How does a nanobody get a grip on a surface where greasy side chains lie next to charges, and where helices give way to a proline-rich loop? Nonpolar groups need covering, while any polar group that gets buried needs a partner to replace its water. That was the problem posed by this site on an addiction module antidote protein from Sphingomonadales. All structures and binding effects described here were computed, and none was measured.

Target sequence: MLMEFLTRAPELKSLPGDHLRVVRGMRFWVAAHRLGGCPVAALRGQLGCARAAAHLHLLLEEIGAAWPDPFAVSPPCCGQLSHDERTLAEMIGFASAGDRPAFDRLLCEMISADERERLFHSARVLSDLLPAC

Starting nanobody (VHH): EVQLVESGGGLVQPGGSLRLSCVGSGRSFSLNLIGWYRQAPGQEPEFLARISYSGRTAYADSVKGRFTISRDLAKSTVYLQMDYLKPEDTAVYYCNADFIFAGIDAWGQGTQVTVSS

The two are predicted to dock like this:
């Protein structure tokens, strides 16, 4: 019972498939930055779609511009989600549902209204592209 | 990669002011938290101030009220305005870029600030 409460938050593999690919894509995108590789190519490898990869790249750059503190990204092999990775998955989910109020509640304590507008738009576009991948 | 160049150091009398500049180039400047540090010989670098792309700032208690960090996005430049300088502020001043996704640090070459009569 107590251990179930401690593990209620989803692990990487318990995410819906589109969310799993986004989080894993971000992990490889970060790795490519660290190793001097091509970050967009890393996303393309994980998503299977060039257009979705371009839009996830845009979203990640917008996150980097908007976040007030470091965004914690786990290594590609890690089975657990960081708090920030969970936030990214929730952003995609609320944007996919068109639920702007929930998206704002998730982010308004740290992200300005203008930044949230850009993030919501980018996340919606990405979420529209992911099913066809 | 991000490359950083500091400038604006020099000799100043106690109570004086200096403005340091950190010009960034290379990989997207917006993905980095930009900070200022200083180091006296034989010491670890001391954090002074940091600014995010969104403009949020943080300061060490030792310089709060005397130092101000700011940025000019069009020039890819971060500034450190230092007022009411004291001999204890004498050090090499470095800017640093920290990849916001917890990755790569980049450091400038440093600029000397000397506060003496």
């Amino acid at each position: 019972m107590l251990m179930e409460f401690l593990t209620r938050a989803p692990e990487l593999k318990s995410l819906p498939g589109d969310h799993l690919r986004v989080v894993r894509g971000m992990r490889f995108w970060v790795a490519a930055h660290r190793l001097g590789g091509c970050p967009v190519a890393a996303l393309r490898g994980q998503l299977g779609c060039a257009r979705a990869a371009a839009h996830l790249h845009l979203l990640l750059e917008e996150i980097g511009a908007a976040w007030p503190d470091p965004f914690a990204v786990s290594p590609p092999c890690c089975g657990q989600l960081s708090h920030d990775e969970r936030t990214l998955a929730e952003m995609i989910g609320f944007a996919s549902a068109g639920d702007r109020p929930a998206f704002d509640r998730l982010l308004c304590e740290m992200i300005s209204a203008d930044e949230r507008e850009r993030l919501f738009h980018s996340a919606r576009v990405l979420s529209d592209l992911l099913p066809a991948c | 990669e991000v490359q950083l160049v500091e400038s604006g150091g020099g000799l100043v009398q106690p109570g004086g002011s200096l403005r340091l500049s950190c010009v960034g180039s290379g990989r997207s400047f917006s993905l980095n938290l930009i900070g200022w540090y200083r180091q006296a010989p034989g010491q670890e670098p001391e954090f002074l101030a940091r600014i995010s792309y969104s403009g949020r700032t943080a300061y060490a208690d030792s310089v709060k009220g005397r130092f101000t960090i700011s940025r000019d996005l069009a020039k890819s430049t971060v500034y450190l305005q230092m007022d009411y300088l004291k001999p204890e502020d004498t050090a090499v001043y470095y800017c640093n870029a920290d990849f916001i996704f917890a990755g790569i640090d980049a450091w400038g070459q440093g600029t000397q600030v000397t506060v003496s009569s």

Numbering runs sequentially along each chain, without an antibody scheme. Every change was made in the nanobody, and each mutant was built on and compared with the baseline, the best design up to that point. The first baseline was the starting nanobody, which could not be placed reliably on the target.

## Mutant 1: positions 52 and 101

The pair p.Ser52Ala/p.Phe101Leu was predicted to weaken binding. It removed a hydroxyl from CDR2 and an aromatic ring from CDR3. Neither design had a trustworthy binding mode, so contacts could not explain the loss.

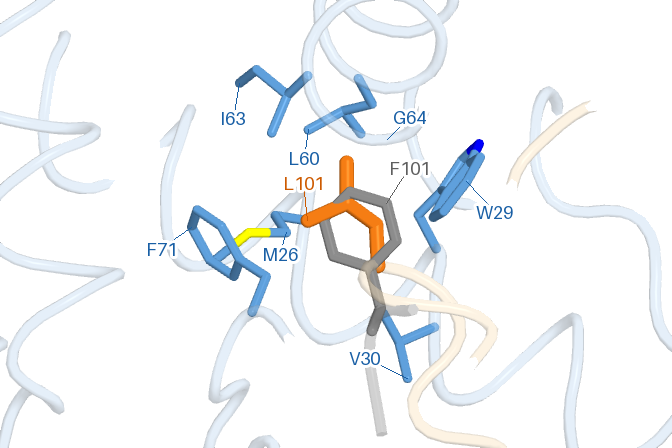
The p.Phe101Leu change with target Trp29, Val30, Ile63 and Phe71, showing the old side chain in gray, the new one in orange and target residues in blue. These views use one predicted model apiece and draw its polar contacts as dashes; the text goes by what most predictions agree on, which may be fewer bonds.

## Mutant 2: position 54

With p.Ser54Asp, predicted affinity decreased. A small neutral side chain in CDR2 became a carboxylate, which is costlier to take out of water, but the placement was too uncertain to say whether that mattered.

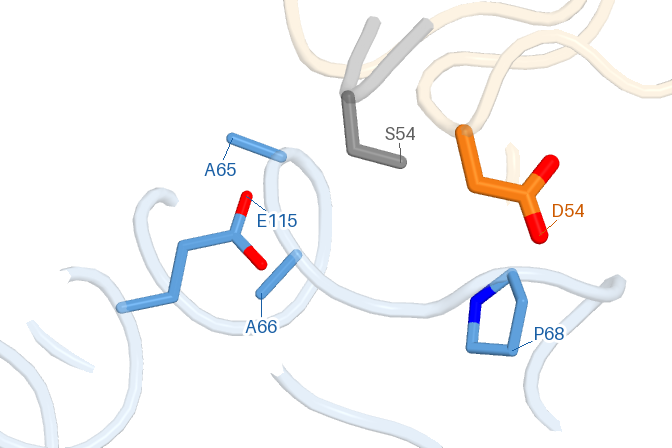
The p.Ser54Asp change with target Ala65, Ala66, Pro68 and Glu115.

## Mutant 3: positions 33, 101 and 103

Predicted binding was weaker for p.Leu33Pro/p.Phe101Val/p.Gly103Val. Proline restricted the CDR1 backbone, while CDR3 lost both a ring and a flexible glycine. Any of these could have hurt, and there were no dependable contacts to decide among them.

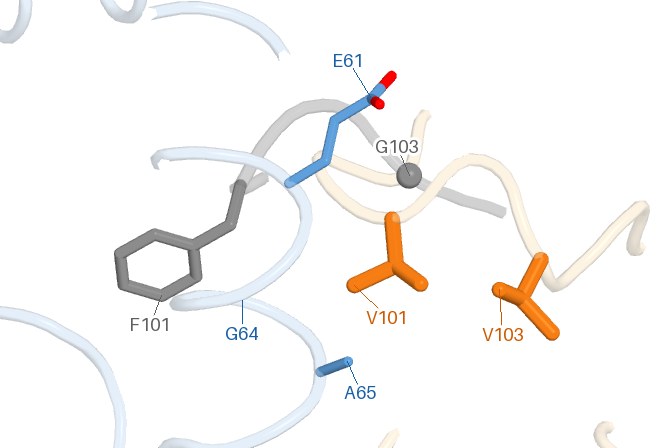
The p.Phe101Val/p.Gly103Val changes with target Glu61, Gly64 and Ala65, the old binder overlaid on the new pose.

## Mutant 4: positions 27 and 52

Combining p.Arg27His/p.Ser52Met lowered predicted affinity. CDR1 gave up a long cationic side chain and CDR2 gained a long nonpolar one. How either met the target remained unclear.

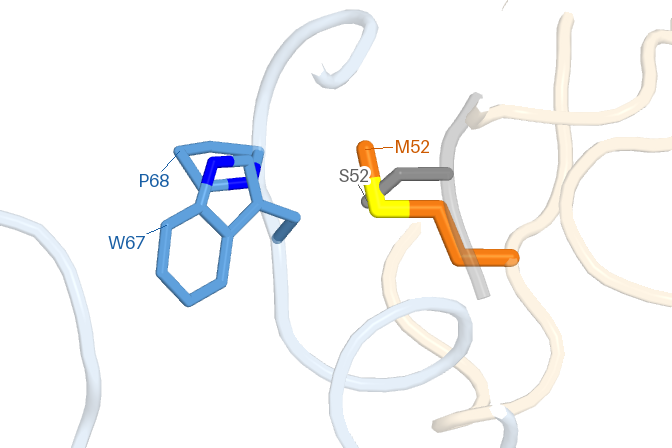
The p.Ser52Met change with target Trp67 and Pro68.

## Mutant 5: positions 30 and 101

For p.Ser30Tyr/p.Phe101Leu, predicted binding was weaker. An aromatic ring was added to CDR1 and another taken from CDR3, without settling the binding mode. All three mutants lacking the nanobody's Phe101 had now fallen behind, though each carried other changes too.

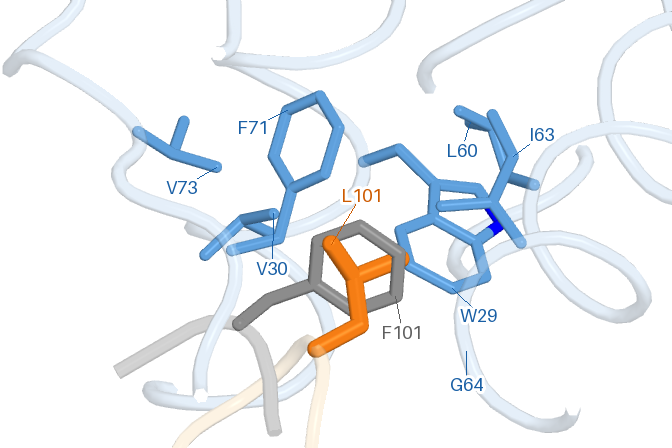
The p.Phe101Leu change with target Trp29, Leu60, Phe71 and Val73.

## Mutant 6: positions 27 and 33

The CDR1 changes p.Arg27Gly/p.Leu33Met left predicted affinity about the same. Methionine kept position 33 nonpolar, and glycine removed the side chain at 27. With the interface still undefined, this was weak evidence of tolerance, and the mutant was not kept.

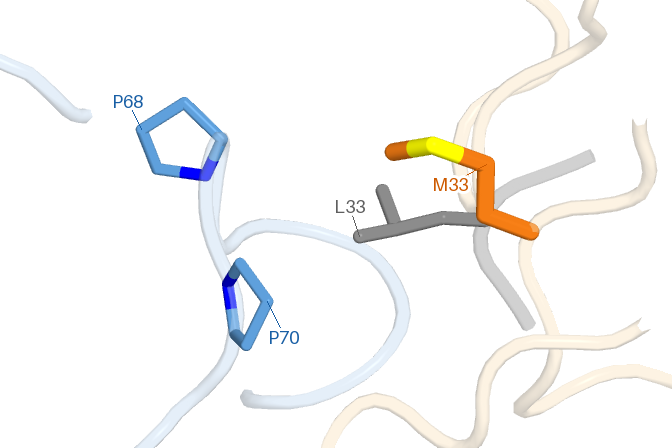
The p.Leu33Met change with target Pro68 and Pro70.

## Mutant 7: positions 33, 100 and 103

Together, p.Leu33Val/p.Ile100Arg/p.Gly103Ser were predicted to weaken binding. They shortened a nonpolar CDR1 side chain and put a charge and a hydroxyl into a greasy stretch of CDR3. No reliable contacts emerged to point to a cause.

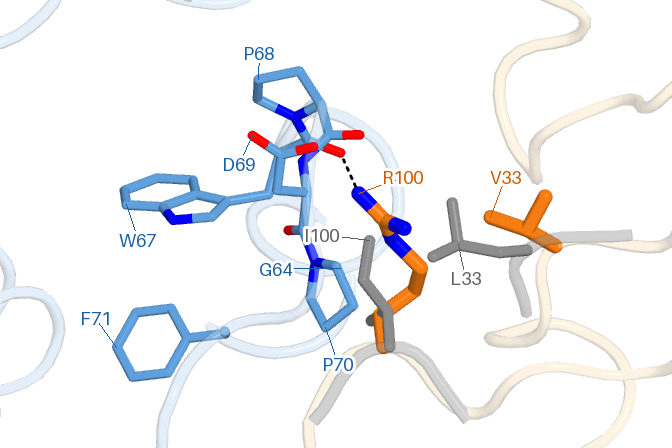
The p.Leu33Val/p.Ile100Arg changes with target Gly64 and the Trp67 to Phe71 loop.

## Mutant 8: position 52

On its own, p.Ser52Leu decreased predicted affinity. Leucine may have been too bulky for this CDR2 position, or the serine hydroxyl may have been missed. The uncertain placement could confirm neither idea.

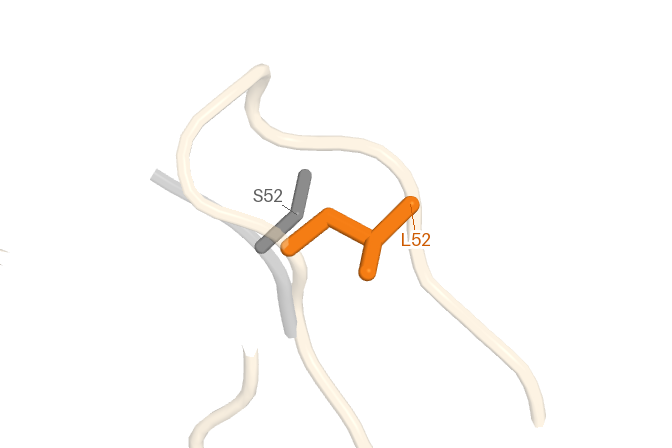
The p.Ser52Leu change, with the old binder overlaid on the new pose and no target residue close enough to draw.

## Mutant 9: positions 101 and 104

With p.Phe101Asp/p.Ile104Leu, predicted binding was weaker. Trading a ring for a carboxylate was a much more drastic CDR3 change than swapping isoleucine for its isomer, but the two were not separated and their contacts were unresolved. The starting nanobody remained the baseline.

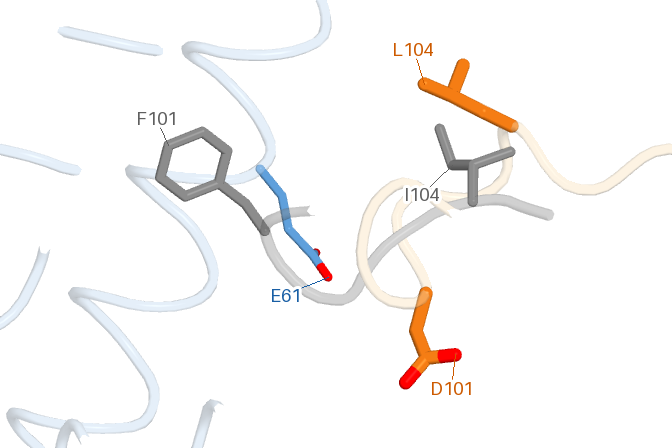
The p.Phe101Asp/p.Ile104Leu changes with target Glu61, the old binder overlaid on the new pose.

## Mutant 10: position 98

The single change p.Asp98Ile was predicted to strengthen binding, and it became the baseline. The complex now had a credible binding mode, yet Ile98, near the start of CDR3, made no consistent contact with the target. The benefit was therefore probably indirect. Replacing a charge with a beta-branched nonpolar side chain may have helped the loop take a suitable shape.

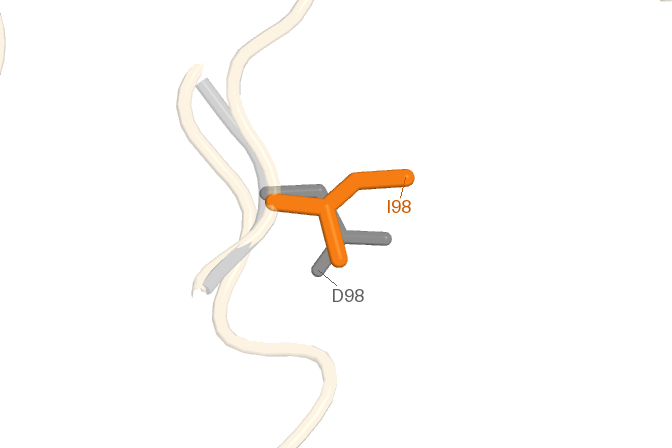
The p.Asp98Ile change, with no target residue close enough to draw.

## Mutant 11: position 99

Predicted affinity decreased with p.Phe99Tyr, which was discarded. Both the old and the new CDR3 ring rested against target His33, so the contacts did not account for the difference. The added hydroxyl may have lost water without finding a partner.

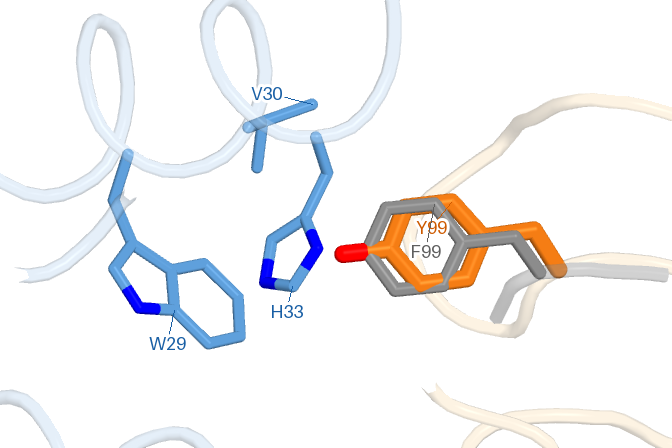
The p.Phe99Tyr change with target Trp29, Val30 and His33.

## Mutant 12: positions 56 and 102

For p.Arg56Tyr/p.Ala102Thr, predicted binding was stronger, and both changes entered the baseline. In CDR2, Arg56 had touched target Pro68 and Ile111, hydrogen-bonded to the Met110 backbone and formed a salt bridge with Glu115. Tyr56 kept only the Pro68 contact, a natural pairing of an aromatic ring with proline. In CDR3, Thr102 lay against target Arg34, as alanine had.

CDR1 contacts shifted too. The nanobody's Arg27 gained contact with target Gly36 and a hydrogen bond to the Gly37 backbone, and its Ser28 bonded to target His33, while its Leu31 left target Glu61. Neither change could be credited alone, but the salt bridge was evidently dispensable in this combination.

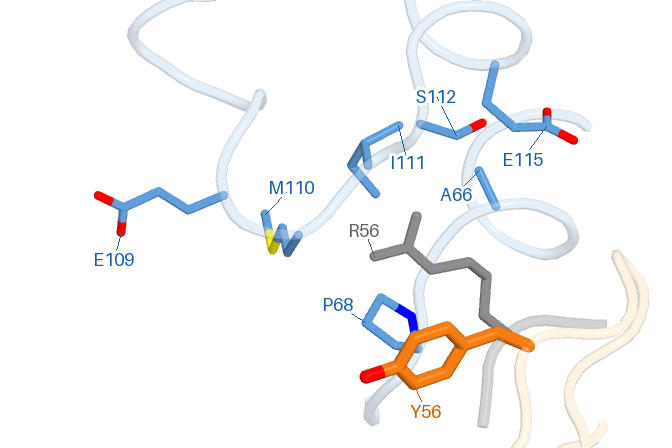
The p.Arg56Tyr change with target Pro68, Met110, Ile111 and Glu115.

## Mutant 13: positions 31, 101 and 104

The triple change p.Leu31Tyr/p.Phe101Leu/p.Ile104Asp was predicted to weaken binding greatly and was dropped. In the baseline, Leu31 of CDR1 touched target Trp29, His33 and Gly64, and Ile104 of CDR3 leaned on target Arg34. Phe101 sat among target Trp29, Val30, Ile63, Gly64, Phe71 and Val73, with a backbone hydrogen bond to Val73.

The mutant could no longer be placed reliably. Leucine may have underfilled that hydrophobic pocket, tyrosine may have crowded position 31, or aspartate may have been a poor substitute for nonpolar contact, even with an arginine nearby.

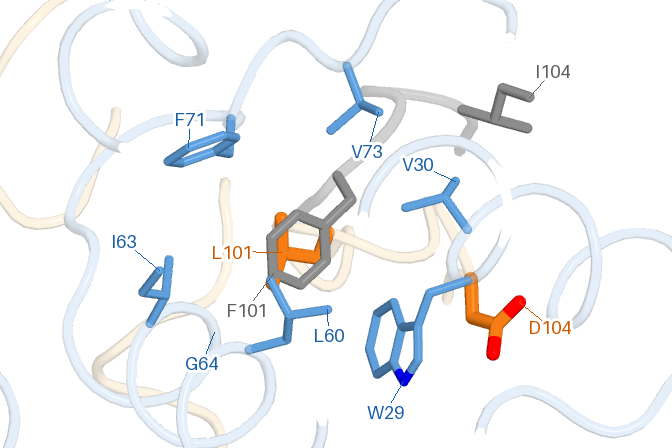
The p.Phe101Leu change with target Trp29, Val30, Ile63, Phe71 and Val73.

## Mutant 14: positions 33 and 52

With p.Leu33Ile/p.Ser52Thr, predicted affinity decreased sharply, so the baseline stood. The nanobody's Leu33 had covered target Pro68, Asp69 and Pro70, while its Ser52 only grazed target Ala65 and Trp67. After the changes, no dependable binding mode remained. Both added branching next to the backbone, and one or both may have fitted poorly against this relatively rigid target loop.

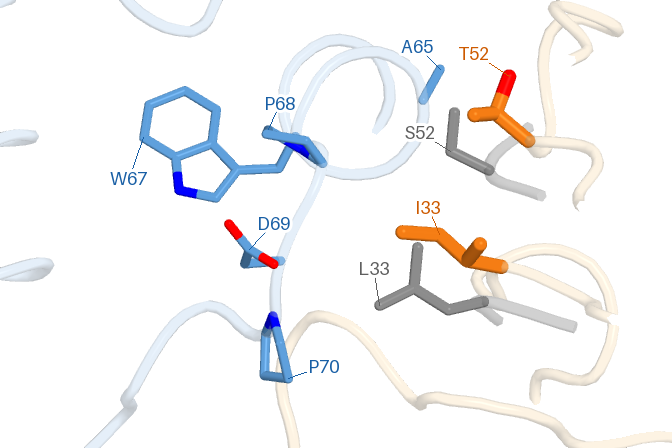
The p.Leu33Ile/p.Ser52Thr changes with target Ala65 and the Trp67 to Pro70 loop.

## Mutant 15: positions 54 and 100

Predicted binding was weaker for p.Ser54Thr/p.Ile100Val, and neither change was kept. Thr54 preserved serine's hydrogen bonds to the target Ala65 backbone and added contact with Ala65 and Glu115. Val100 retained isoleucine's contacts with target Gly64, Trp67 and Pro70 and its backbone bond to Phe71, while trading contact with Asp69 for contact with Phe71.

Elsewhere, the nanobody's Arg50 bonded to the target Pro68 backbone, its Tyr56 reached target Ser112 and its Phe99 reached target Trp29. However, the Arg27 and Ser28 contacts gained in mutant 12 disappeared. That loss may have outweighed the gains, though the contacts gave no clear answer.

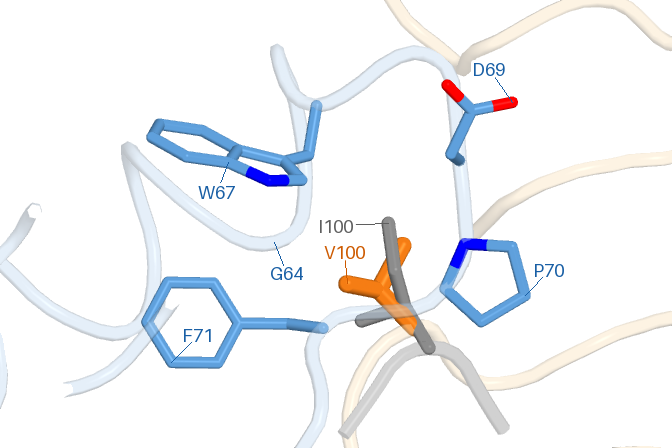
The p.Ile100Val change with target Gly64, Trp67, Asp69, Pro70 and Phe71.

## Mutant 16: positions 52, 53 and 100

The combination p.Ser52Thr/p.Tyr53Gly/p.Ile100Val greatly increased predicted affinity, and all three changes were kept. Thr52 rested on target Pro68, where serine had only brushed Ala65 and Trp67. Tyr53 had lain against target Ala65, whereas Gly53 formed a hydrogen bond with it, backbone to backbone. Val100 touched target Gly64, Pro70 and Phe71 and kept the backbone bond to Phe71, but gave up isoleucine's contacts with Trp67 and Asp69.

The nanobody's Leu31 regained target Glu61. Its Leu33 lost target Pro70, its Arg50 lost a salt bridge to target Asp69, and its Phe101 lost the backbone bond to target Val73.

Thr52 and Val100 had each appeared in a mutant with weaker predicted binding, so context mattered. Removing the tyrosine ring plausibly let CDR2 settle closer to the target helix, but Gly53 was never tested alone.

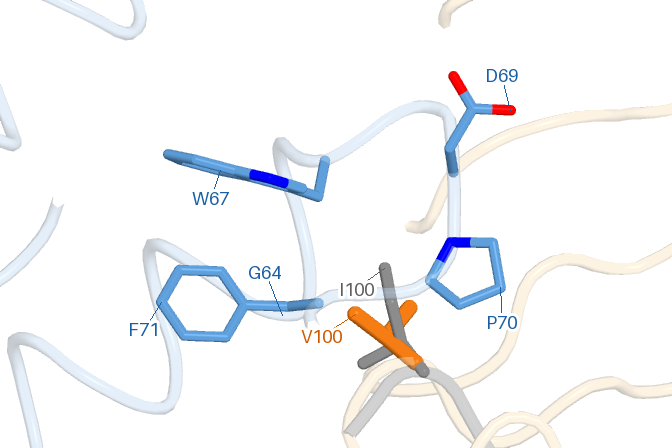
The p.Ile100Val change with target Gly64, Trp67, Asp69, Pro70 and Phe71.

## What the predictions favored

Mutant 16 was the best design overall, with a confidently modelled interface and much stronger predicted binding than the start. It carried p.Ser52Thr/p.Tyr53Gly/p.Arg56Tyr/p.Asp98Ile/p.Ile100Val/p.Ala102Thr.

Final nanobody: EVQLVESGGGLVQPGGSLRLSCVGSGRSFSLNLIGWYRQAPGQEPEFLARITGSGYTAYADSVKGRFTISRDLAKSTVYLQMDYLKPEDTAVYYCNAIFVFTGIDAWGQGTQVTVSS

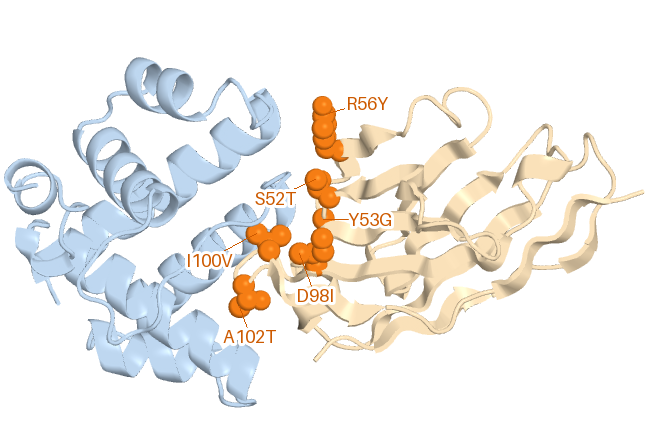
The whole final complex, with the target in pale blue, the nanobody in pale orange and side chains that differ from the start as orange spheres.

The predictions favored a largely nonpolar CDR3. At its center, Phe101 occupied a pocket formed by target Trp29, Val30, Leu60, Ile63, Gly64, Phe71 and Val73. Around it, Phe99 met target His33, a small aliphatic residue at 100 lay along the target loop and bonded to the Phe71 backbone, and Thr102 met target Arg34. Isoleucine was preferred to aspartate at 98, apparently for indirect reasons.

In CDR1, the favored design kept Leu31 against target Trp29, Glu61 and Gly64, and Leu33 against target Pro68 and Asp69. In CDR2 it used small residues, with Thr52 on target Pro68, Gly53 and Ser54 bonded to the target Ala65 backbone, and Ser54 also bonded to target Glu115.

The clearest things to avoid were leucine at 52, aspartate at 54 and tyrosine at 99, each of which alone weakened predicted binding. Replacing Phe101 also looked risky, although that was only tried alongside other changes. Two salt bridges were lost along the way as predicted affinity rose, suggesting that this site rewarded close nonpolar fit and backbone hydrogen bonds more than charge pairing.